Side chain replacements in a minibinder against a metallo-beta-lactamase domain protein

The target is metallo-beta-lactamase domain-containing protein 1 from Strongyloidea, or possibly one domain of it: MEEPVVDQLIVGHSRKVGEHFSANGSVTLIRTSAVNILVDCGDPWSRDEILRKLSSLGMRSDDVHVLVITHGHLDHCGNLSLFPRSTIYMATDVAYEGNYSTLSEDKPVQLTPEVELRFCTGHTDHDLIVVANGTQHGCVVVAGDIFEYANDDEDWKEVSHYPDMQSKSRAEILRYADWIVPGHGPMFKNERGDT

The starting design is a minibinder of 82 residues: LDGVETNYDDEAVVRRLLAKAKAYLARVFGDVDEDNLPFEILALNIRFVRDNGDGTSDFDVPTMYFDKDADQLIFLPMRITV

Predicted complex (target, then binder):
């Protein structure tokens, strides 16, 4: 059985401190029998922590086969160069060792039989999410900043480039996800009232 | 080999890896018609990972394929044991 295992290696955060922010994006690992998928790679100052967290699972950065960047903000794409052996998905690019192809935004990419990459626009122009089915948590959506954290009712709107689109994207995810990994908080259960 | 570009010169290994890459992609697409596959593998970029000590070896195989339904090229890596 090729059941995906989801590990939130770095739990993202965001805190307003006076007129400044202290923040970092979530870094989430999805392991399958055929590939290891990392979603986001933190800020530039997370390098050693990411490597340490991978090492605690017996992995090196070269064991990461797919790197998905949910969106091009500093705290999500700060360590791209740690993963030179990965196939990298970001915005409409898919690339491997400097060779590029362009993704169609209206078509999902099946990364494994259980794990799918989707466009989910709203926080930026080209947000990506990863949907992992058949996990220990059922359907897990690694959502980047489409969800900032559990119960982020007003905060996500303040930083949304397209609030109306993001509202639709959030509602869509909530129809099928059992759990959500948000961009700046711990993963949380979707409380649909069907448990 | 069979119209598929590769960086590996052991033809027996390439044939085994290609067969498994096709099988993996068939699972990714689901319910494929063997006589009309929805994909065409164009290249395998093969990297030896380790000898497993039981007569098998692991390879990382970034695979370039054309998705006929989506009309686009995809790079999809996979780890294959042969």
């Amino acid at each position: 059985m090729e059941e995906p295992v989801v590990d939130q290696l770095i739990v993202g955060h965001s805190r307003k401190v006076g007129e400044h922010f202290s923040a970092n994006g979530s870094v989430t690992l999805i392991r399958t029998s055929a590939v290891n998928i990392l979603v986001d790679c933190g800020d530039p100052w997370s390098r050693d922590e990411i490597l340490r967290k991978l090492s605690s699972l017996g992995m090196r950065s070269d064991d990461v086969h797919v790197l998905v960047i949910t969106h091009g903000h500093l705290d999500h794409c700060g360590n791209l160069s740690l993963f030179p052996r990965s196939t990298i998905y970001m915005a409409t690019d898919v690339a491997y060792e400097g060779n590029y192809s362009t993704l169609s935004e209206d078509k999902p990419v099946q990364l494994t039989p259980e794990v799918e990459l989707r466009f989910c626009t709203g926080h930026t122009d080209h947000d990506l999410i990863v949907v992992a089915n058949g996990t220990q948590h059922g359907c897990v959506v690694v959502a980047g900043d489409i969800f900032e954290y559990a119960n982020d009712d007003e905060d996500w709107k303040e930083v949304s480039h397209y609030p109306d689109m993001q509202s639709k994207s959030r509602a869509e995810i909530l129809r099928y996800a059992d759990w959500i990994v948000p961009g700046h908080g711990p993963m949380f259960k979707n409380e649909r009232g069907d448990t | 080999l069979d119209g598929v570009e590769t960086n590996y010169d052991d033809e027996a290994v390439v044939r085994r890896l290609l067969a498994k890459a096709k099988a993996y992609l068939a699972r990714v697409f689901g319910d494929v018609d063997e006589d009309n596959l929805p994909f065409e593998i164009l290249a395998l970029n093969i990297r030896f990972v380790r000898d497993n000590g039981d007569g098998t070896s692991d390879f990382d195989v970034p695979t370039m394929y054309f998705d006929k339904d989506a009309d686009q090229l995809i790079f999809l890596p996979m780890r294959i044991t042969v």

The site combines target strands, which carry Thr87, Tyr96 and Gln110 through Thr112, with loops that carry Ala34, His65, Arg85 and Pro113, and a helix bearing Asp63. The binder meets it with its first helix and three strands. All structures and binding outcomes here are predictions, as none of these binders has been made or assayed. Each trial alters the parent sequence, meaning the best design so far, and only upgrades are carried forward.

The first trial changes Arg27 to Tyr in the binder's first helix, where the arginine rests against target Pro113. For predicted binding, is this variant an upgrade or a downgrade? A downgrade. Tyrosine still reaches Pro113, but binder Tyr24 loses its hydrogen bond to the backbone of target Leu111, and binder Val28 leaves target Thr112. The ring may disturb how the helix sits.

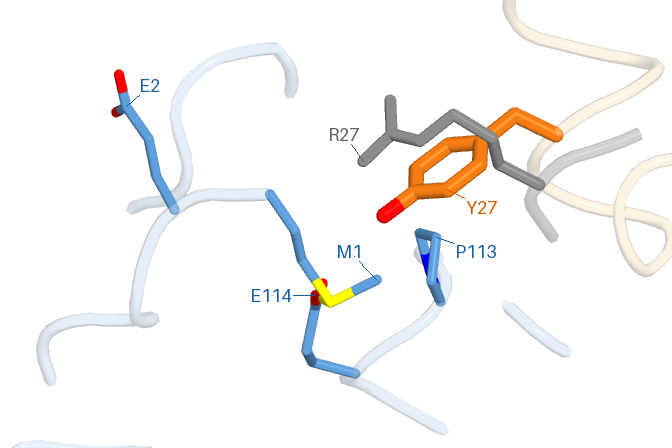
Arg27 to Tyr, with the old side chain gray, the new one orange, and target residues, including Glu2, Pro113 and Glu114, blue. Only one of the repeated predictions is pictured each time, with dashes for its possible hydrogen bonds; the description keeps to bonds found in a majority of the models.

Binder Arg47, on the first strand, lies against the similarly charged target Arg85, while binder Ala70, in a loop, grazes target Lys107. Are Arg47 to Trp and Ala70 to Gln together predicted to weaken or strengthen binding? They weaken it. Tryptophan stays against Arg85, and glutamine meets Lys107 and bonds to the backbone of target Pro108. Lost hydrogen bonds to target Leu111 and Ser104 may outweigh these gains, though neither replacement can be singled out.

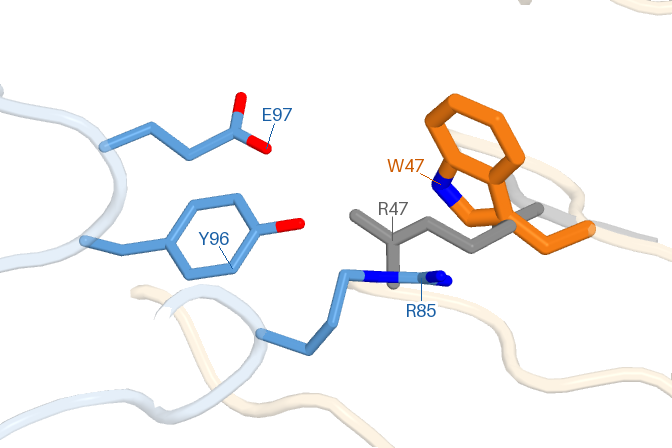
Arg47 to Trp, with target Arg85, Tyr96 and Glu97.

Arg47 to Lys, again beside target Arg85, comes with Phe75 to Glu on the third strand, where the ring lies against target Val94, Asn99 and Tyr100. Is the pair a predicted upgrade over the parent sequence? No, it is a large downgrade. The binder can no longer be placed reliably on the target. Lysine preserves the charge at 47, so trading an aromatic ring for a carboxylate is the likelier cause, although the trial does not isolate it.

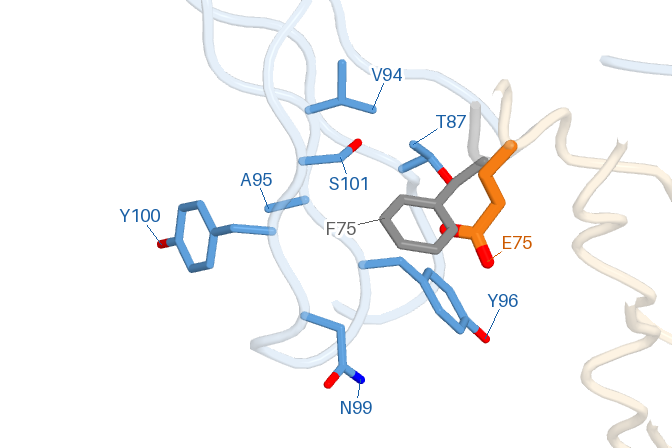
Phe75 to Glu, with target Val94, Tyr96, Asn99 and Tyr100.

Binder Tyr24, in the first helix, touches target Ala34 and Pro113 and bonds to the Leu111 backbone. Binder Asn45, on the first strand, touches target Tyr96. Is a variant with Tyr24 to Phe and Asn45 to Glu a computed upgrade or downgrade? An upgrade, and both replacements enter the parent sequence. Phenylalanine gives up the hydrogen bond but adds contact with target Val35 and Thr112, while glutamate bonds to Tyr96 despite the nearby negative charge of target Glu97. Either a snugger nonpolar fit or the new bond could be responsible.

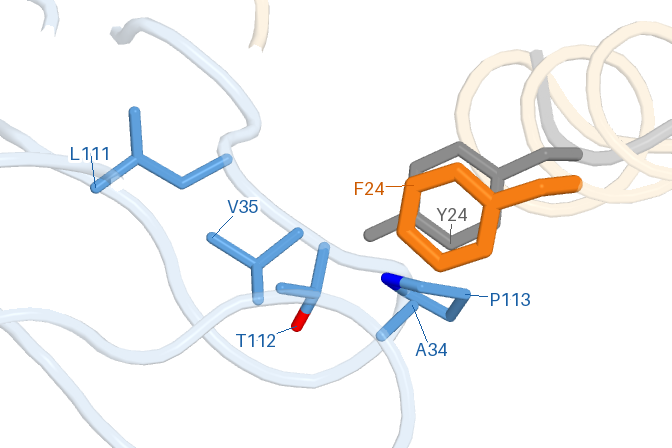
Tyr24 to Phe, with target Ala34, Val35, Thr112 and Pro113.

A turn along the helix, binder Val28 nestles against target Gln110, Thr112 and Pro113. Does Val28 to Asp weaken or strengthen modelled binding? It weakens it greatly. Aspartate stays near Gln110 and Thr112 but loses Pro113. A charge here probably has to shed water without finding an opposite charge in return.

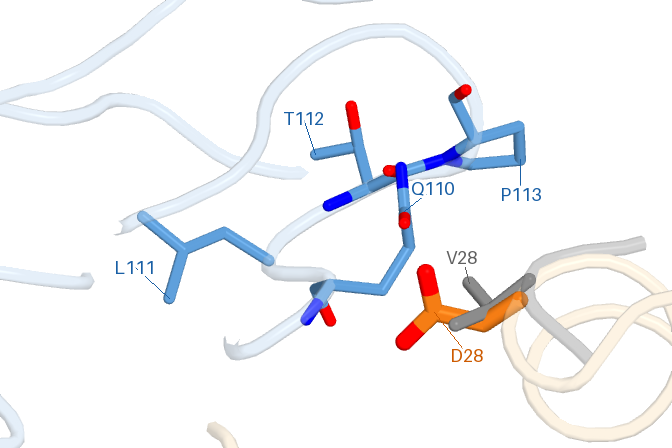
Val28 to Asp, with target Gln110, Thr112 and Pro113.

Binder Arg50, on the first strand, only brushes target Asp63. Is Arg50 to Asn an upgrade for predicted binding? No, it is a sideways move, and the parent sequence stands. Asparagine makes no lasting contact with the target, and the result suggests that the arginine contributes little despite its complementary charge.

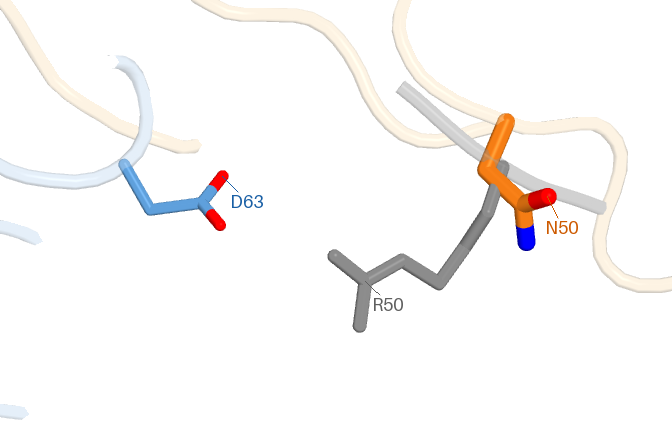
Arg50 to Asn, with target Asp63.

On the second strand, binder Pro62 sits against target Tyr96. For computed binding, is Pro62 to Gly an upgrade or a downgrade? A large downgrade. Glycine has no persistent target contact, and binder Pro77 also parts from Tyr96. Removing the side chain probably leaves the tyrosine unsupported and makes the strand more flexible.

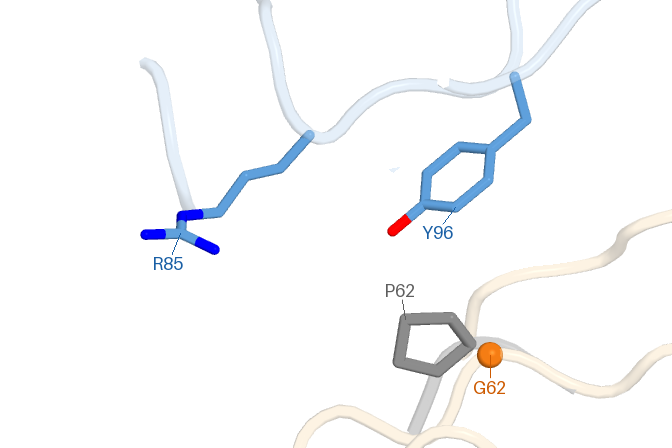
Pro62 to Gly, with target Arg85 and Tyr96.

On the third strand, binder Pro77 touches target His65 and Tyr96, and binder Met78 skims target Ala34 and His65. Are Pro77 to Arg and Met78 to Phe expected to weaken or strengthen binding? They weaken it. Arginine bonds to the target backbone at Asp62, Val64 and Arg85 and lies along His65 and Arg85, while phenylalanine meets Ala34. These added contacts do not explain the decline, though crowding two arginines together may carry a cost.

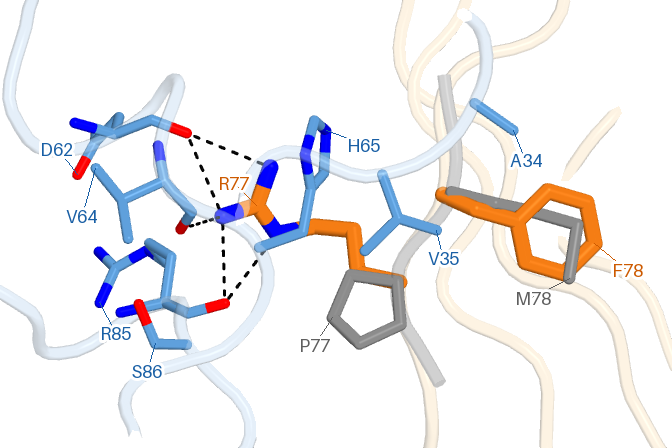
Pro77 to Arg and Met78 to Phe, with target Ala34, Asp62, His65 and Arg85.

Met78 to Phe is now paired with Phe24 to Val, at the helix position that touches target Ala34, Val35, Thr112 and Pro113. Is this a predicted upgrade over the parent sequence? No, it is a steep downgrade. Valine scarcely reaches Ala34, and binder Val28 loses Pro113, although the new Phe78 touches Val35. Valine seems too small for the space, but Phe78 appears in both this and the previous downgrade and may share the blame.

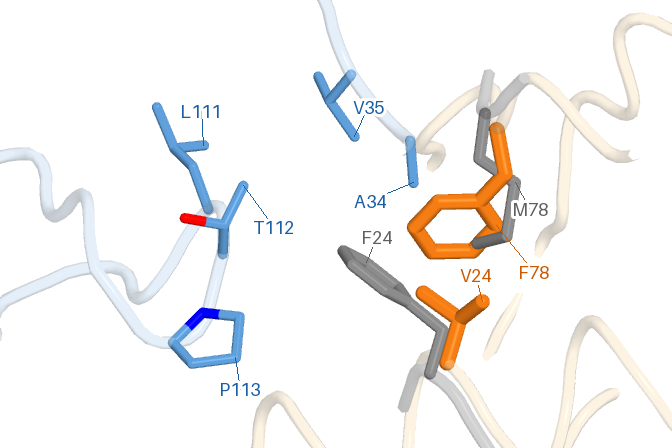
Phe24 to Val and Met78 to Phe, with target Ala34, Val35, Thr112 and Pro113.

Binder Arg79, on the third strand, forms a salt bridge with target Asp63, leans on Ala34 and His65, and bonds backbone to backbone with Ala34. Is Arg79 to Phe an upgrade or a downgrade in modelled binding? A large downgrade. The Ala34 contacts survive, but those with Asp63 and His65 go, as does the hydrogen bond from binder Asp60 to His65. Nonpolar bulk apparently cannot sustain this polar network.

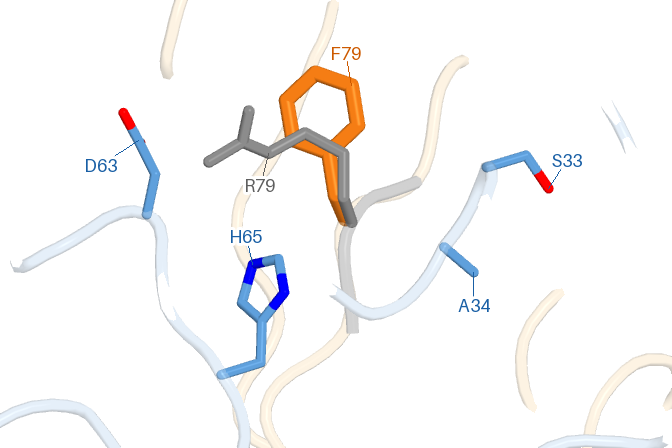
Arg79 to Phe, with target Ala34, Asp63 and His65.

Arg79 to Asp reverses the charge of the same residue, the partner of target Asp63. Does it weaken or strengthen predicted binding? It weakens it. Aspartate keeps the contacts with target Ala34 and bonds to target His65, but the salt bridge is gone and binder Asp60 loses its own bond to His65. The new bond probably offers only partial compensation.

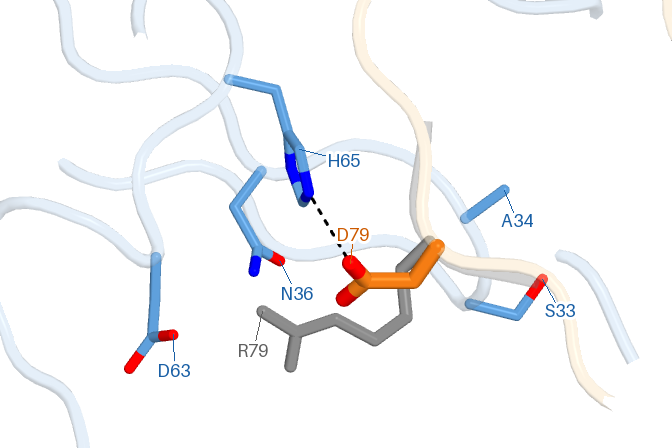
Arg79 to Asp, with target Ala34, Asp63 and His65.

Val28 to Ile enlarges the helix residue touching target Gln110, Thr112 and Pro113, while Met64 to Glu alters a second-strand residue with no regular target contact. Is the pair a computed upgrade? No, it is a sideways move, and neither is kept. Isoleucine has the same partners as valine, and glutamate stays clear of the target. Position 28 appears to tolerate a slightly larger nonpolar side chain.

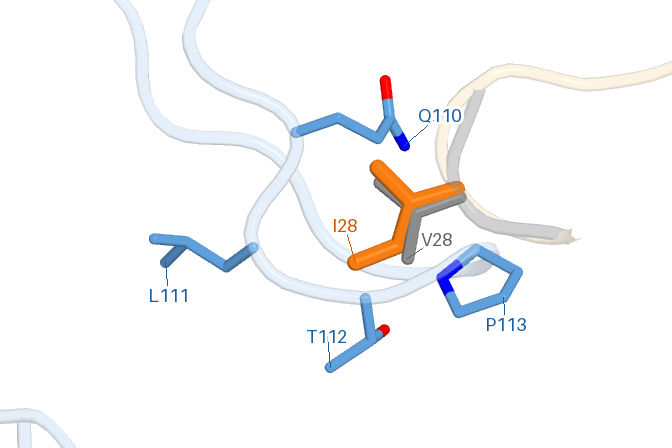
Val28 to Ile, with target Gln110, Thr112 and Pro113.

Arg79 to Glu puts a longer acid where the arginine meets target Ala34, Asp63 and His65. For predicted binding, is it an upgrade or a downgrade? A large downgrade. Only the backbone bond to Ala34 remains, and binder Asp60 again loses its bond to His65. Glutamate lacks the His65 bond that aspartate makes at this position, which may be why it fares worse.

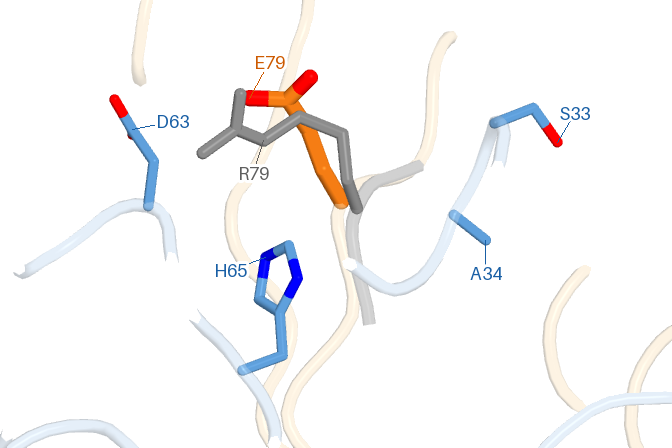
Arg79 to Glu, with target Ala34, Asp63 and His65.

Pro77 to Thr changes the third-strand residue resting on target His65 and Tyr96. Is it expected to weaken or strengthen binding? It strengthens it, and Thr77 joins the parent sequence. Threonine stays against His65 and hydrogen bonds to target Thr87 through both backbone and side chain. Unlike proline, it has a backbone NH and a hydroxyl, and its compact, neutral side chain may suit this spot better than arginine's.

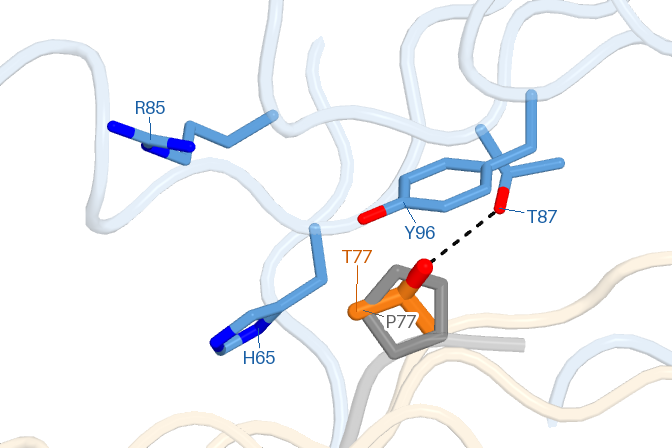
Pro77 to Thr, with target His65, Thr87 and Tyr96.

On the third strand, binder Ile74 contacts target Val109, and binder Arg79 still pairs with target Asp63. Are Ile74 to Glu and Arg79 to Tyr together a predicted upgrade? No, they are a large downgrade. Glutamate leaves Val109 and only grazes target Tyr89, Val94 and Leu103. Tyrosine holds target Ala34 but loses Asp63 and His65. The missing salt bridge fits the other results at 79, and the lost nonpolar contact may add to the cost.

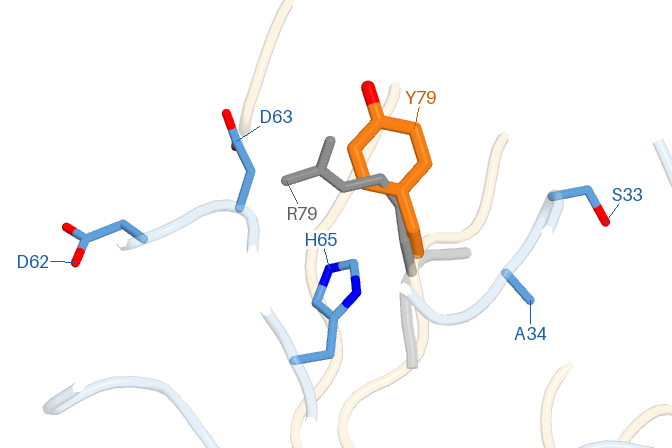
Arg79 to Tyr, with target Ala34, Asp63 and His65.

Binder Ala70 now touches target Lys107, while binder Gln72, on the third strand, touches target Leu103 and bonds to the Ser104 backbone. Do Ala70 to Asn and Gln72 to Ile make a computed upgrade or downgrade? Neither; the move is sideways and is not kept. Asparagine makes only glancing contact, and isoleucine lies against target Ser101 and Leu103 without the hydrogen bond. Shifts elsewhere may cancel, as binder Arg27 gains a salt bridge with target Glu114 and binder Glu45 lets go of target Tyr96.

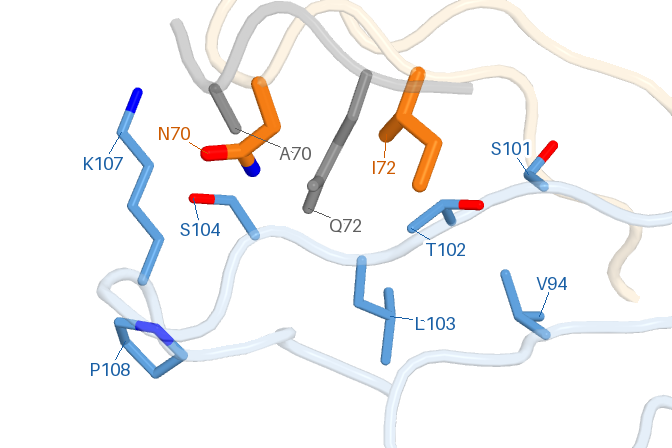
Gln72 to Ile and Ala70 to Asn, with target Ser101, Leu103, Ser104 and Lys107.

Binder Glu45 and Pro62 both touch target Tyr96, and the glutamate also bonds to it while sitting near target Glu97. Do Glu45 to Arg and Pro62 to Ala weaken or strengthen predicted binding? They strengthen it, and both are kept. Each new side chain rests on Tyr96, and binder Arg47 trades a hydrogen bond with that tyrosine for one with the backbone of target Asp62. Arg45 may relieve repulsion from Glu97, while alanine, unlike glycine, retains a side chain for the ring to lean on. Their separate shares are unknown.

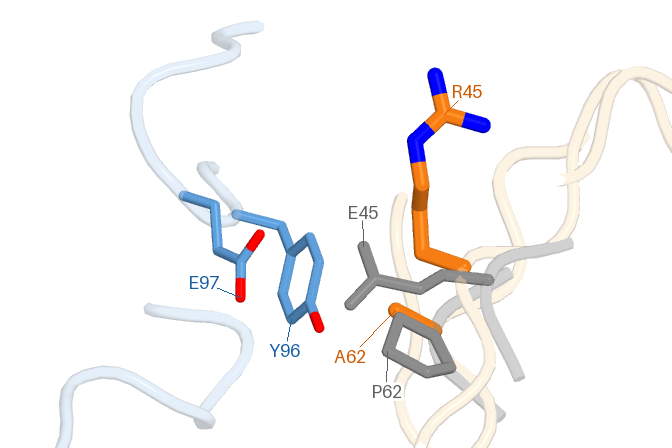
Glu45 to Arg and Pro62 to Ala, with target Tyr96 and Glu97.

This variant is the best overall, with a confidently modelled interface and far better predicted binding than the starting design. Its net replacements are Tyr24 to Phe, Asn45 to Arg, Pro62 to Ala and Pro77 to Thr.

Its sequence is: LDGVETNYDDEAVVRRLLAKAKAFLARVFGDVDEDNLPFEILALRIRFVRDNGDGTSDFDVATMYFDKDADQLIFLTMRITV

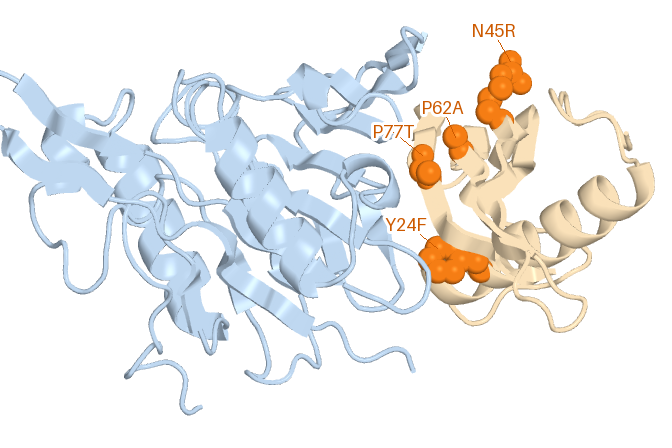
The whole final complex, with the target pale blue, the binder pale orange, and side chains that differ from the start as orange spheres.

The predictions favor a binder whose helix presents nonpolar side chains around target Pro113, with phenylalanine at 24 and valine or isoleucine at 28. On the third strand, they favor arginine at 79 to pair with target Asp63 and threonine at 77 to bond with target Thr87. Paired replacements also point, less directly, to keeping nonpolar Ile74 and aromatic Phe75. Against target Tyr96, the preferred combination is arginine at binder position 45 and a small nonpolar side chain at 62. Binder positions 50, 64, 70 and 72 appear more forgiving.

The predictions disfavor acidic or aromatic residues at binder position 79, aspartate at 28, glycine at 62 and tyrosine at 27. With less certainty, they also argue against shrinking residue 24, placing acids at 74 or 75, and introducing bulky tryptophan at 47, arginine at 77 or phenylalanine at 78.